# Engineering an antibody Fv against an Enterobacterales conserved domain protein

The target is a conserved domain protein from Enterobacterales.

Target sequence: MKLIYCKFFKKKMPQLESQPFPGKLGKRIFYEISKEAWNFWIVQQTILINEKNIDVSSKENREFLMKKMEDFFFLK

Starting Fv, numbered sequentially along each chain: VH: QVQLVQSGAEVKKPGASVKVSCKAFGYTFTDHDIHWVRQAPGQGLEWVGWINPKHDTTRYAQKFQGRVTMTRDTSISTAYMELSRLRSDDTAVYYCAREEDDYFYSWLLYWGQGTMVTVSS VL: DIQMTQSPSSVSASVGDRVTIACQASQSVFSYLNWYQQRPGKAPQLLIYKADELESGVPSRFSGSGSGTDFTLTINSLQPEDFATYYCQQDWIDPWTFGGGTKLEIK

All structures and binding changes here are computed predictions, not measurements.

## CDR-H3 and the neighboring VL loops

Design 1 swaps four aromatic residues: VH Y103T and Y105S, and VL Y32T and W92L. In the starting Fv, our first reference, VH Tyr103 lies against target Leu25 and Glu70, VH Tyr105 against target Lys59, and both VL rings against target Pro22. The design greatly underperforms in silico. No reliable pose emerges, so contacts cannot explain the loss.

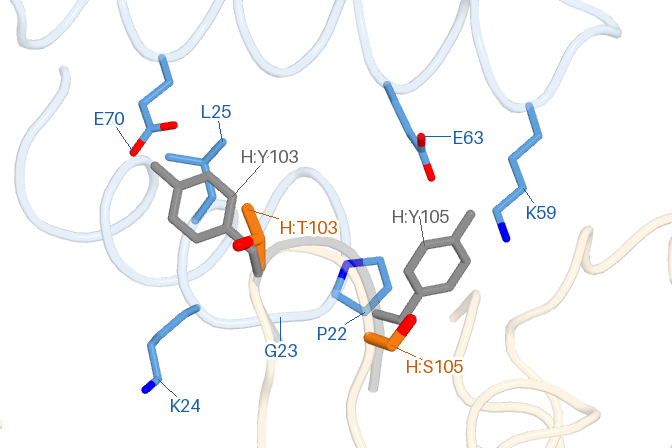
VH Y103T and Y105S near target Leu25, Lys59 and Glu70, with old side chains gray, new ones orange and target residues blue. In every panel, a dashed line is a polar contact in that particular model; the text goes by what most predictions agree on, which may be fewer bonds.

Design 2 combines VH N52D, Y103S and F104K with VL F30D. Alongside VH Tyr103, VH Phe104 covers target Glu63, Met66 and Lys67. VH Asn52 grazes target Tyr31, and VL Phe30 rests on target Arg62. Binding is predicted to weaken sharply, and the pose is too uncertain to show why.

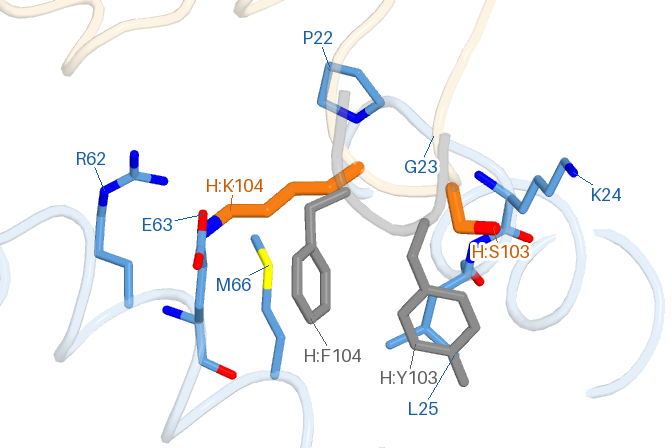
VH Y103S and F104K, overlaid on the reference pose near target Leu25, Glu63 and Met66.

Design 3 makes one swap, VL D91T, where the aspartate only brushes target Pro22. It outperforms in silico and becomes the reference. Threonine makes equally little contact, but VH Asn52 gains a hydrogen bond to target Tyr31 as VH Arg59 loses one to target Glu17. Removing an acid beside a nonpolar proline may lower the cost of shedding water.

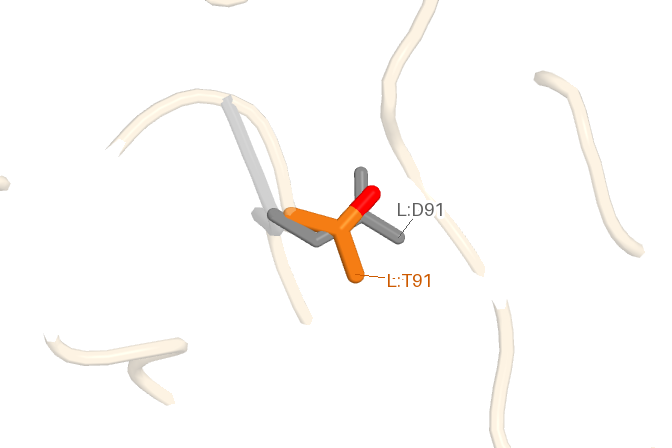
VL D91T, with no target residue close enough to draw.

Design 4 pairs VH Y105M with VL S31T. The tyrosine now skims target Pro22, Gly23, Lys59 and Glu63, and the serine skims target Arg62. The pair is expected to reduce affinity greatly. Only faint contact with target Pro22 and Gly23 remains, suggesting that even light contacts along the target's Lys59 helix matter.

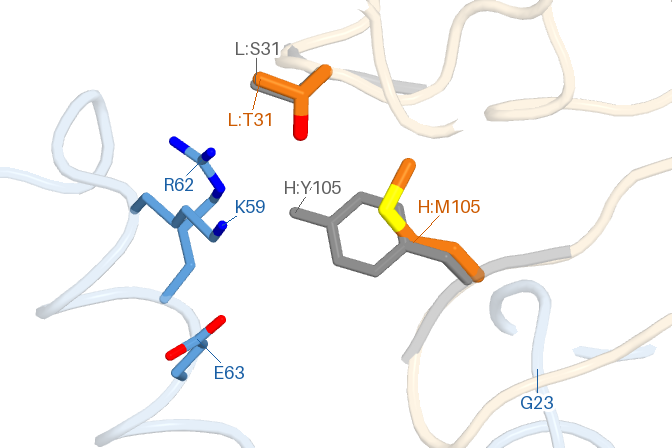
VH Y105M and VL S31T near target Gly23, Lys59, Arg62 and Glu63.

Design 5 introduces VH H55Q and VL Y32H, replacing rings that sit on target Tyr31 and Pro22, respectively. It underperforms in silico. Both contacts survive, although VH Thr57 leaves target Phe30. The new side chains may offer poorer surfaces for ring packing.

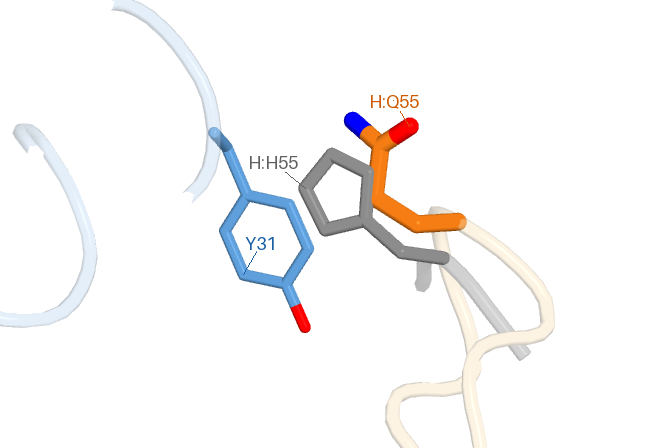
VH H55Q beside target Tyr31.

## The tip of CDR-H3

Design 6 carries VH Y103E and F104Y. VH Tyr103 hydrogen-bonds to target Glu70 and, backbone to backbone, to target Lys24 and Leu25. VH Phe104 contacts target Glu63 and Met66. The swaps are predicted to strengthen binding, and both enter the reference.

VH Glu103 keeps the backbone bonds, which need no particular side chain, while VH Tyr104 adds packing on target Leu25. That packing may offset repulsion between the new glutamate and target Glu70, but neither swap is tested alone.

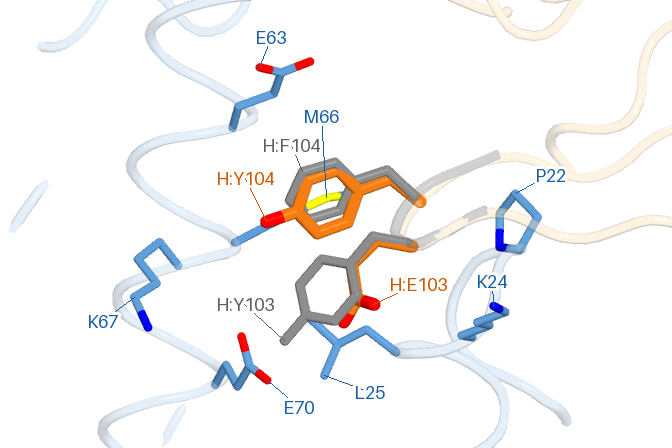
VH Y103E and F104Y near target Leu25, Glu63, Met66 and Glu70.

Design 7 makes VH D33E, E103L and Y105H with VL F30T. VH Asp33 forms a salt bridge with target Lys27, VH Glu103 neighbors target Glu70, VH Tyr105 makes glancing contacts, and VL Phe30 leans on target Arg62. Expected affinity falls steeply. The bridge persists and the like charges are gone, but VL Thr30 loses target Arg62 and VL Trp92 loses target Phe21. Lost aromatic packing may outweigh any electrostatic relief.

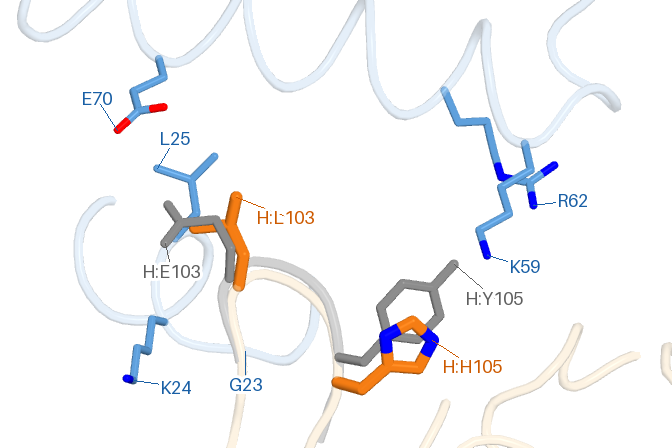
VH E103L and Y105H near target Gly23, Leu25, Arg62 and Glu70.

Design 8 pairs VH D102Q with VL Y32I. The aspartate's backbone bonds to target Lys24, and the tyrosine covers target Pro22. This design underperforms by a wide margin in silico. Both contacts remain, while VH Tyr104 shifts from target Leu25 to Phe21. Proline often favors a flat aromatic face, which isoleucine cannot supply, though either swap could be responsible.

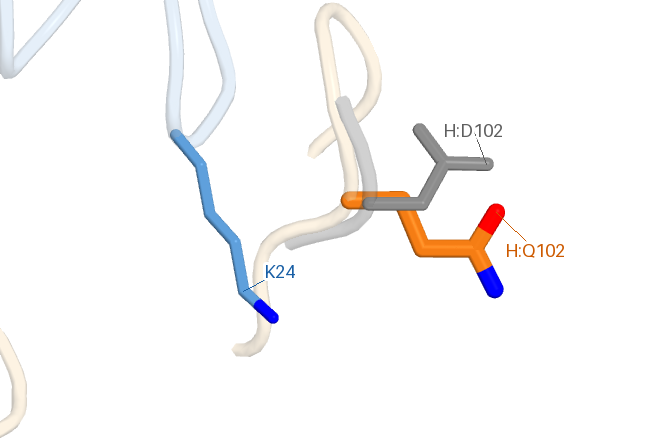
VH D102Q beside target Lys24.

Design 9 combines VH D101T, Y104F and Y105L with VL Y32F. VH Asp101 lies against target Gly23 and Lys27, VH Tyr104 against target Leu25, Glu63 and Met66, and the other two tyrosines near target Pro22. Predicted binding is much weaker. Without a dependable pose, the cause stays open.

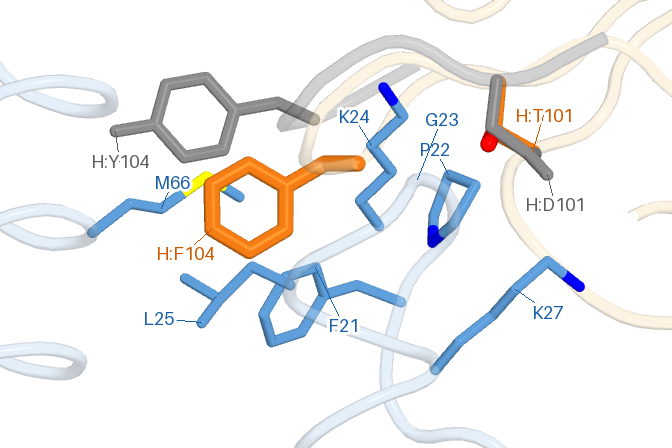
VH Y104F and D101T, overlaid on the reference pose near target Gly23, Leu25, Lys27 and Met66.

## CDR-L2 and CDR-H2

Design 10 tests VL E53D, shortening a glutamate that just reaches target Lys59. Predicted binding is essentially unchanged, and the reference stays. Aspartate makes no lasting contact, but there was apparently little to lose.

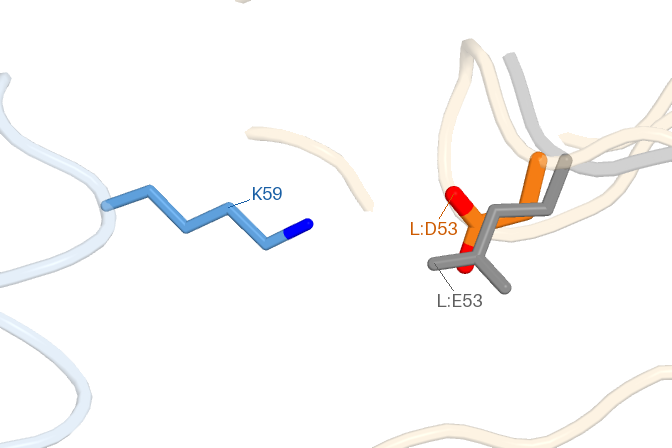
VL E53D near target Lys59.

Design 11 brings together VH N52D and H55R with VL E55A and T91N. Both VH residues contact target Tyr31, VL Thr91 grazes target Pro22, and VL Glu55 has no stable partner on the target. The set is expected to reduce affinity. VH Asp52 keeps the hydrogen bond to target Tyr31 without the packing, and VL Trp92 leaves target Pro22. These losses may outweigh a new bond from VH Tyr105 to target Glu63.

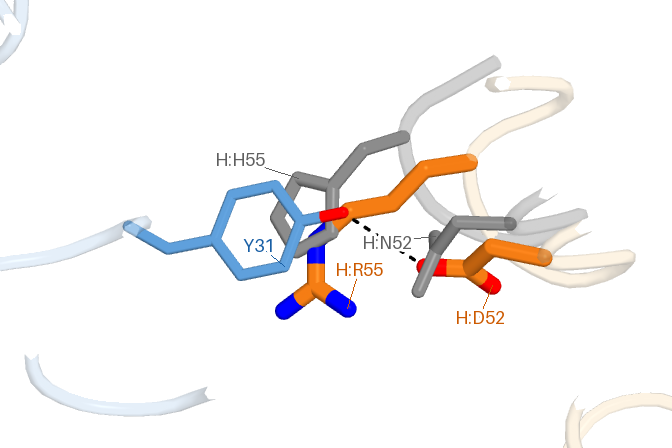
VH H55R and N52D around target Tyr31.

Design 12 repeats VH N52D, beside target Tyr31, and adds VH L109E, at a position without steady target contact. It underperforms in silico. Packing on target Tyr31 and Lys27 is reduced, and a new salt bridge from VL Glu53 to target Lys59 apparently does not compensate.

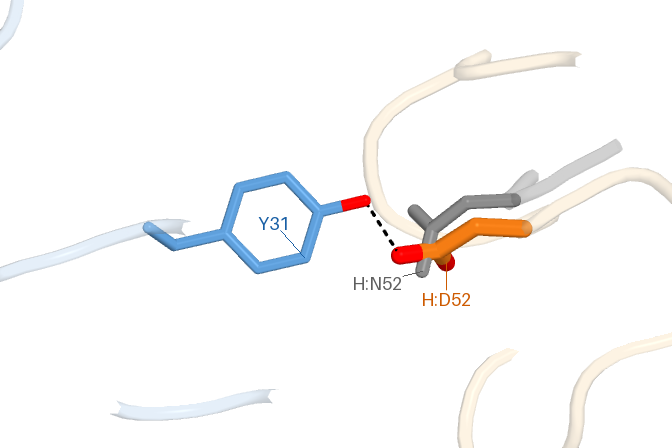
VH N52D beside target Tyr31.

Design 13 isolates VH N52D, whose asparagine both hydrogen-bonds to and presses against target Tyr31. The swap is predicted to weaken binding. Aspartate keeps only the bond, and VH Thr57 adds another to the same tyrosine. In this background, the packing seems worth more than the added bond.

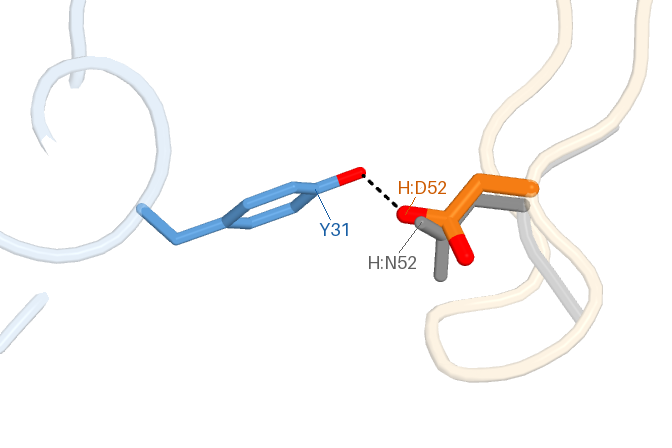
The single swap VH N52D beside target Tyr31.

## Contacts with target Arg62, Lys27 and Lys59

Design 14 makes VL F30Q, replacing the ring that rests on target Arg62. Expected affinity drops sharply. Glutamine still contacts the arginine and even hydrogen-bonds to it, while VH Asn52 loses its bond to target Tyr31. An aromatic face probably suits arginine's flat, charged group better than an amide does.

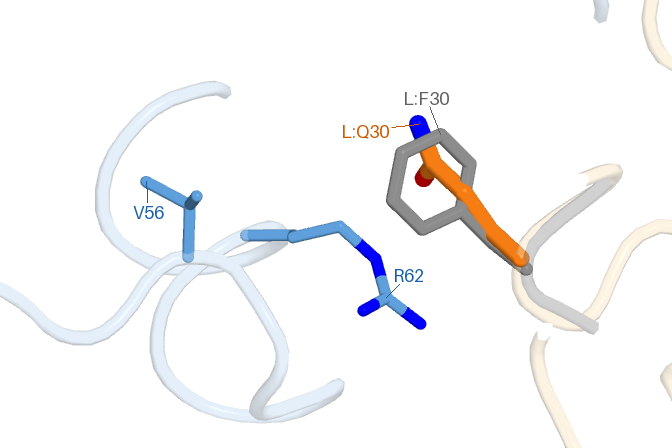
VL F30Q near target Val56 and Arg62.

Design 15 pairs VH D101K with VL Y32W. The aspartate adjoins target Gly23 and Lys27, and the tyrosine target Pro22. The design heavily underperforms in silico and cannot be placed reliably. Repulsion from the target's lysines or crowding by tryptophan is plausible, but unconfirmed.

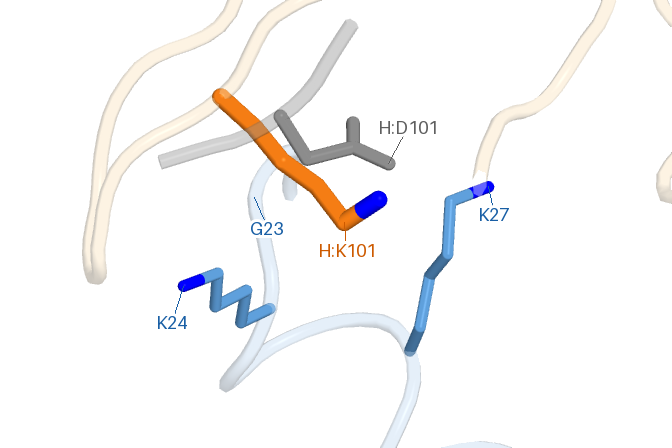
VH D101K near target Gly23, Lys24 and Lys27.

Design 16 combines VH D33N and N52D with VL E53D and P95V. VH Asp33 pairs with target Lys27, VH Asn52 bonds to target Tyr31, VL Glu53 skims target Lys59, and VL Pro95 makes no stable contact. The combination is expected to enhance affinity and becomes the reference.

VH Asn33 gives up the salt bridge, but VL Asp53 forms one with target Lys59. VH Asp52 now keeps both bond and packing at target Tyr31, and VH Tyr105 bonds to target Glu63. Alone, VH N52D is unfavorable and VL E53D neutral, so the gain probably depends on the other swaps or on the combination.

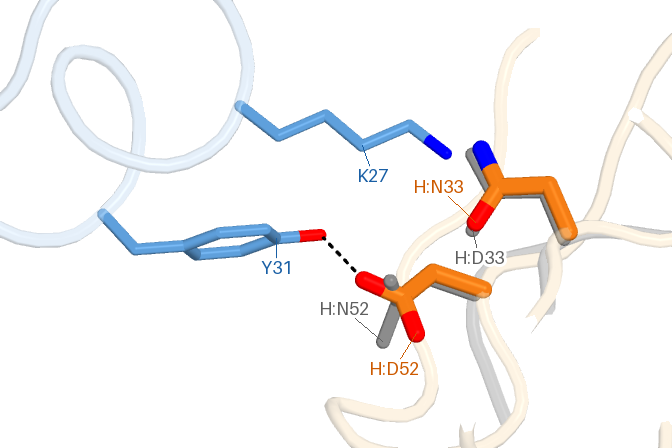
VH N52D and D33N near target Lys27 and Tyr31.

## Acidic residues across the interface

Design 17 tests VH E103D, where glutamate sits close to target Glu70. It performs about as well as the reference in silico and is not kept. Aspartate avoids the close approach of like charges and preserves the backbone bonds to target Lys24 and Leu25, suggesting that the repulsion costs little.

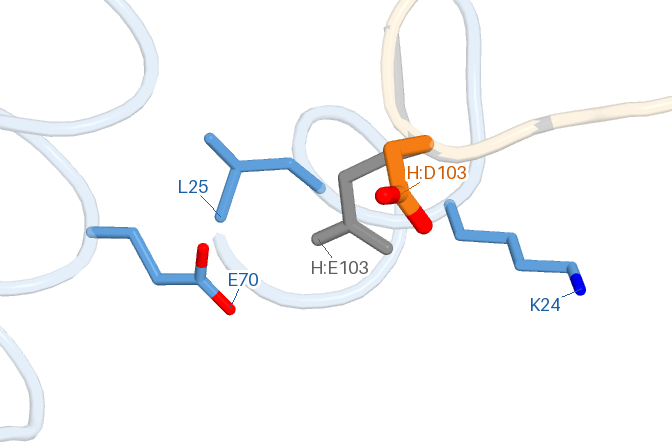
VH E103D near target Lys24, Leu25 and Glu70.

Design 18 makes VH N33D and D52H with VL D53E and D94T. VH Asn33 brushes target Lys27, VH Asp52 bonds to target Tyr31, VL Asp53 pairs with target Lys59, and VL Asp94 contacts target Ser18 and Gln19. Binding is predicted to weaken. The bridge from VH Asp33 to target Lys27 returns, but the other three positions lose their polar bonds, which likely costs more.

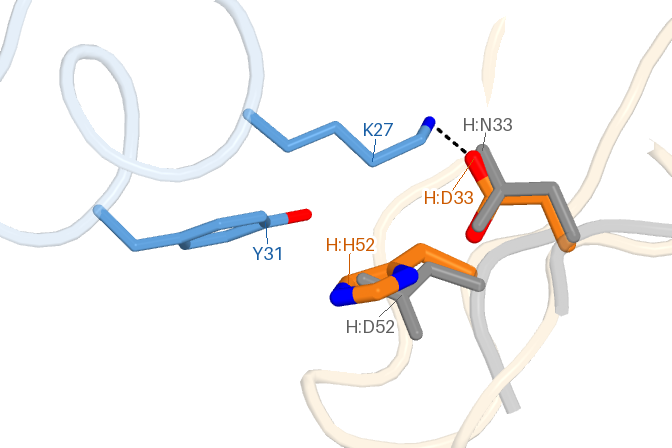
VH D52H and N33D near target Lys27 and Tyr31.

## The whole interface

Design 16 is the best overall and far outperforms the starting Fv in silico. It carries VH D33N, N52D, Y103E and F104Y, with VL E53D, D91T and P95V.

Final sequence: VH: QVQLVQSGAEVKKPGASVKVSCKAFGYTFTDHNIHWVRQAPGQGLEWVGWIDPKHDTTRYAQKFQGRVTMTRDTSISTAYMELSRLRSDDTAVYYCAREEDDEYYSWLLYWGQGTMVTVSS VL: DIQMTQSPSSVSASVGDRVTIACQASQSVFSYLNWYQQRPGKAPQLLIYKADDLESGVPSRFSGSGSGTDFTLTINSLQPEDFATYYCQQTWIDVWTFGGGTKLEIK

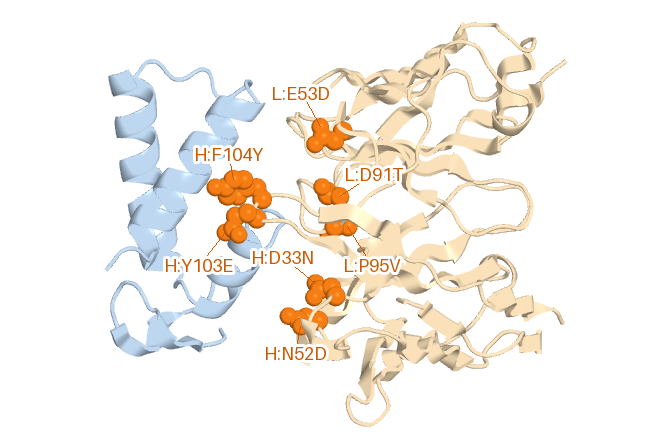
The final complex, with the target pale blue, the binder pale orange and side chains that differ from the start as orange spheres.

The predictions favor a CDR-H3 backbone that pairs with target Lys24 and Leu25, surrounded by aromatic side chains: VH Tyr104 on target Leu25 and Met66, VH Tyr105 on target Glu63, VL Phe30 on target Arg62, VL Tyr32 on target Pro22 and VL Trp92 on target Phe21. Either acid serves at VH position 103.

They also favor acids facing the target's lysines, with VH Glu99 and Asp101 at Lys27, and VL Asp52 and Asp53 at Lys59. Target Tyr31 is best met by both packing and hydrogen bonds from CDR-H2. The predictions argue against trading the ring at VL position 30 for a polar side chain and, less directly because those swaps come in groups, against replacing VL Tyr32, VH Tyr105 or VH Asp101.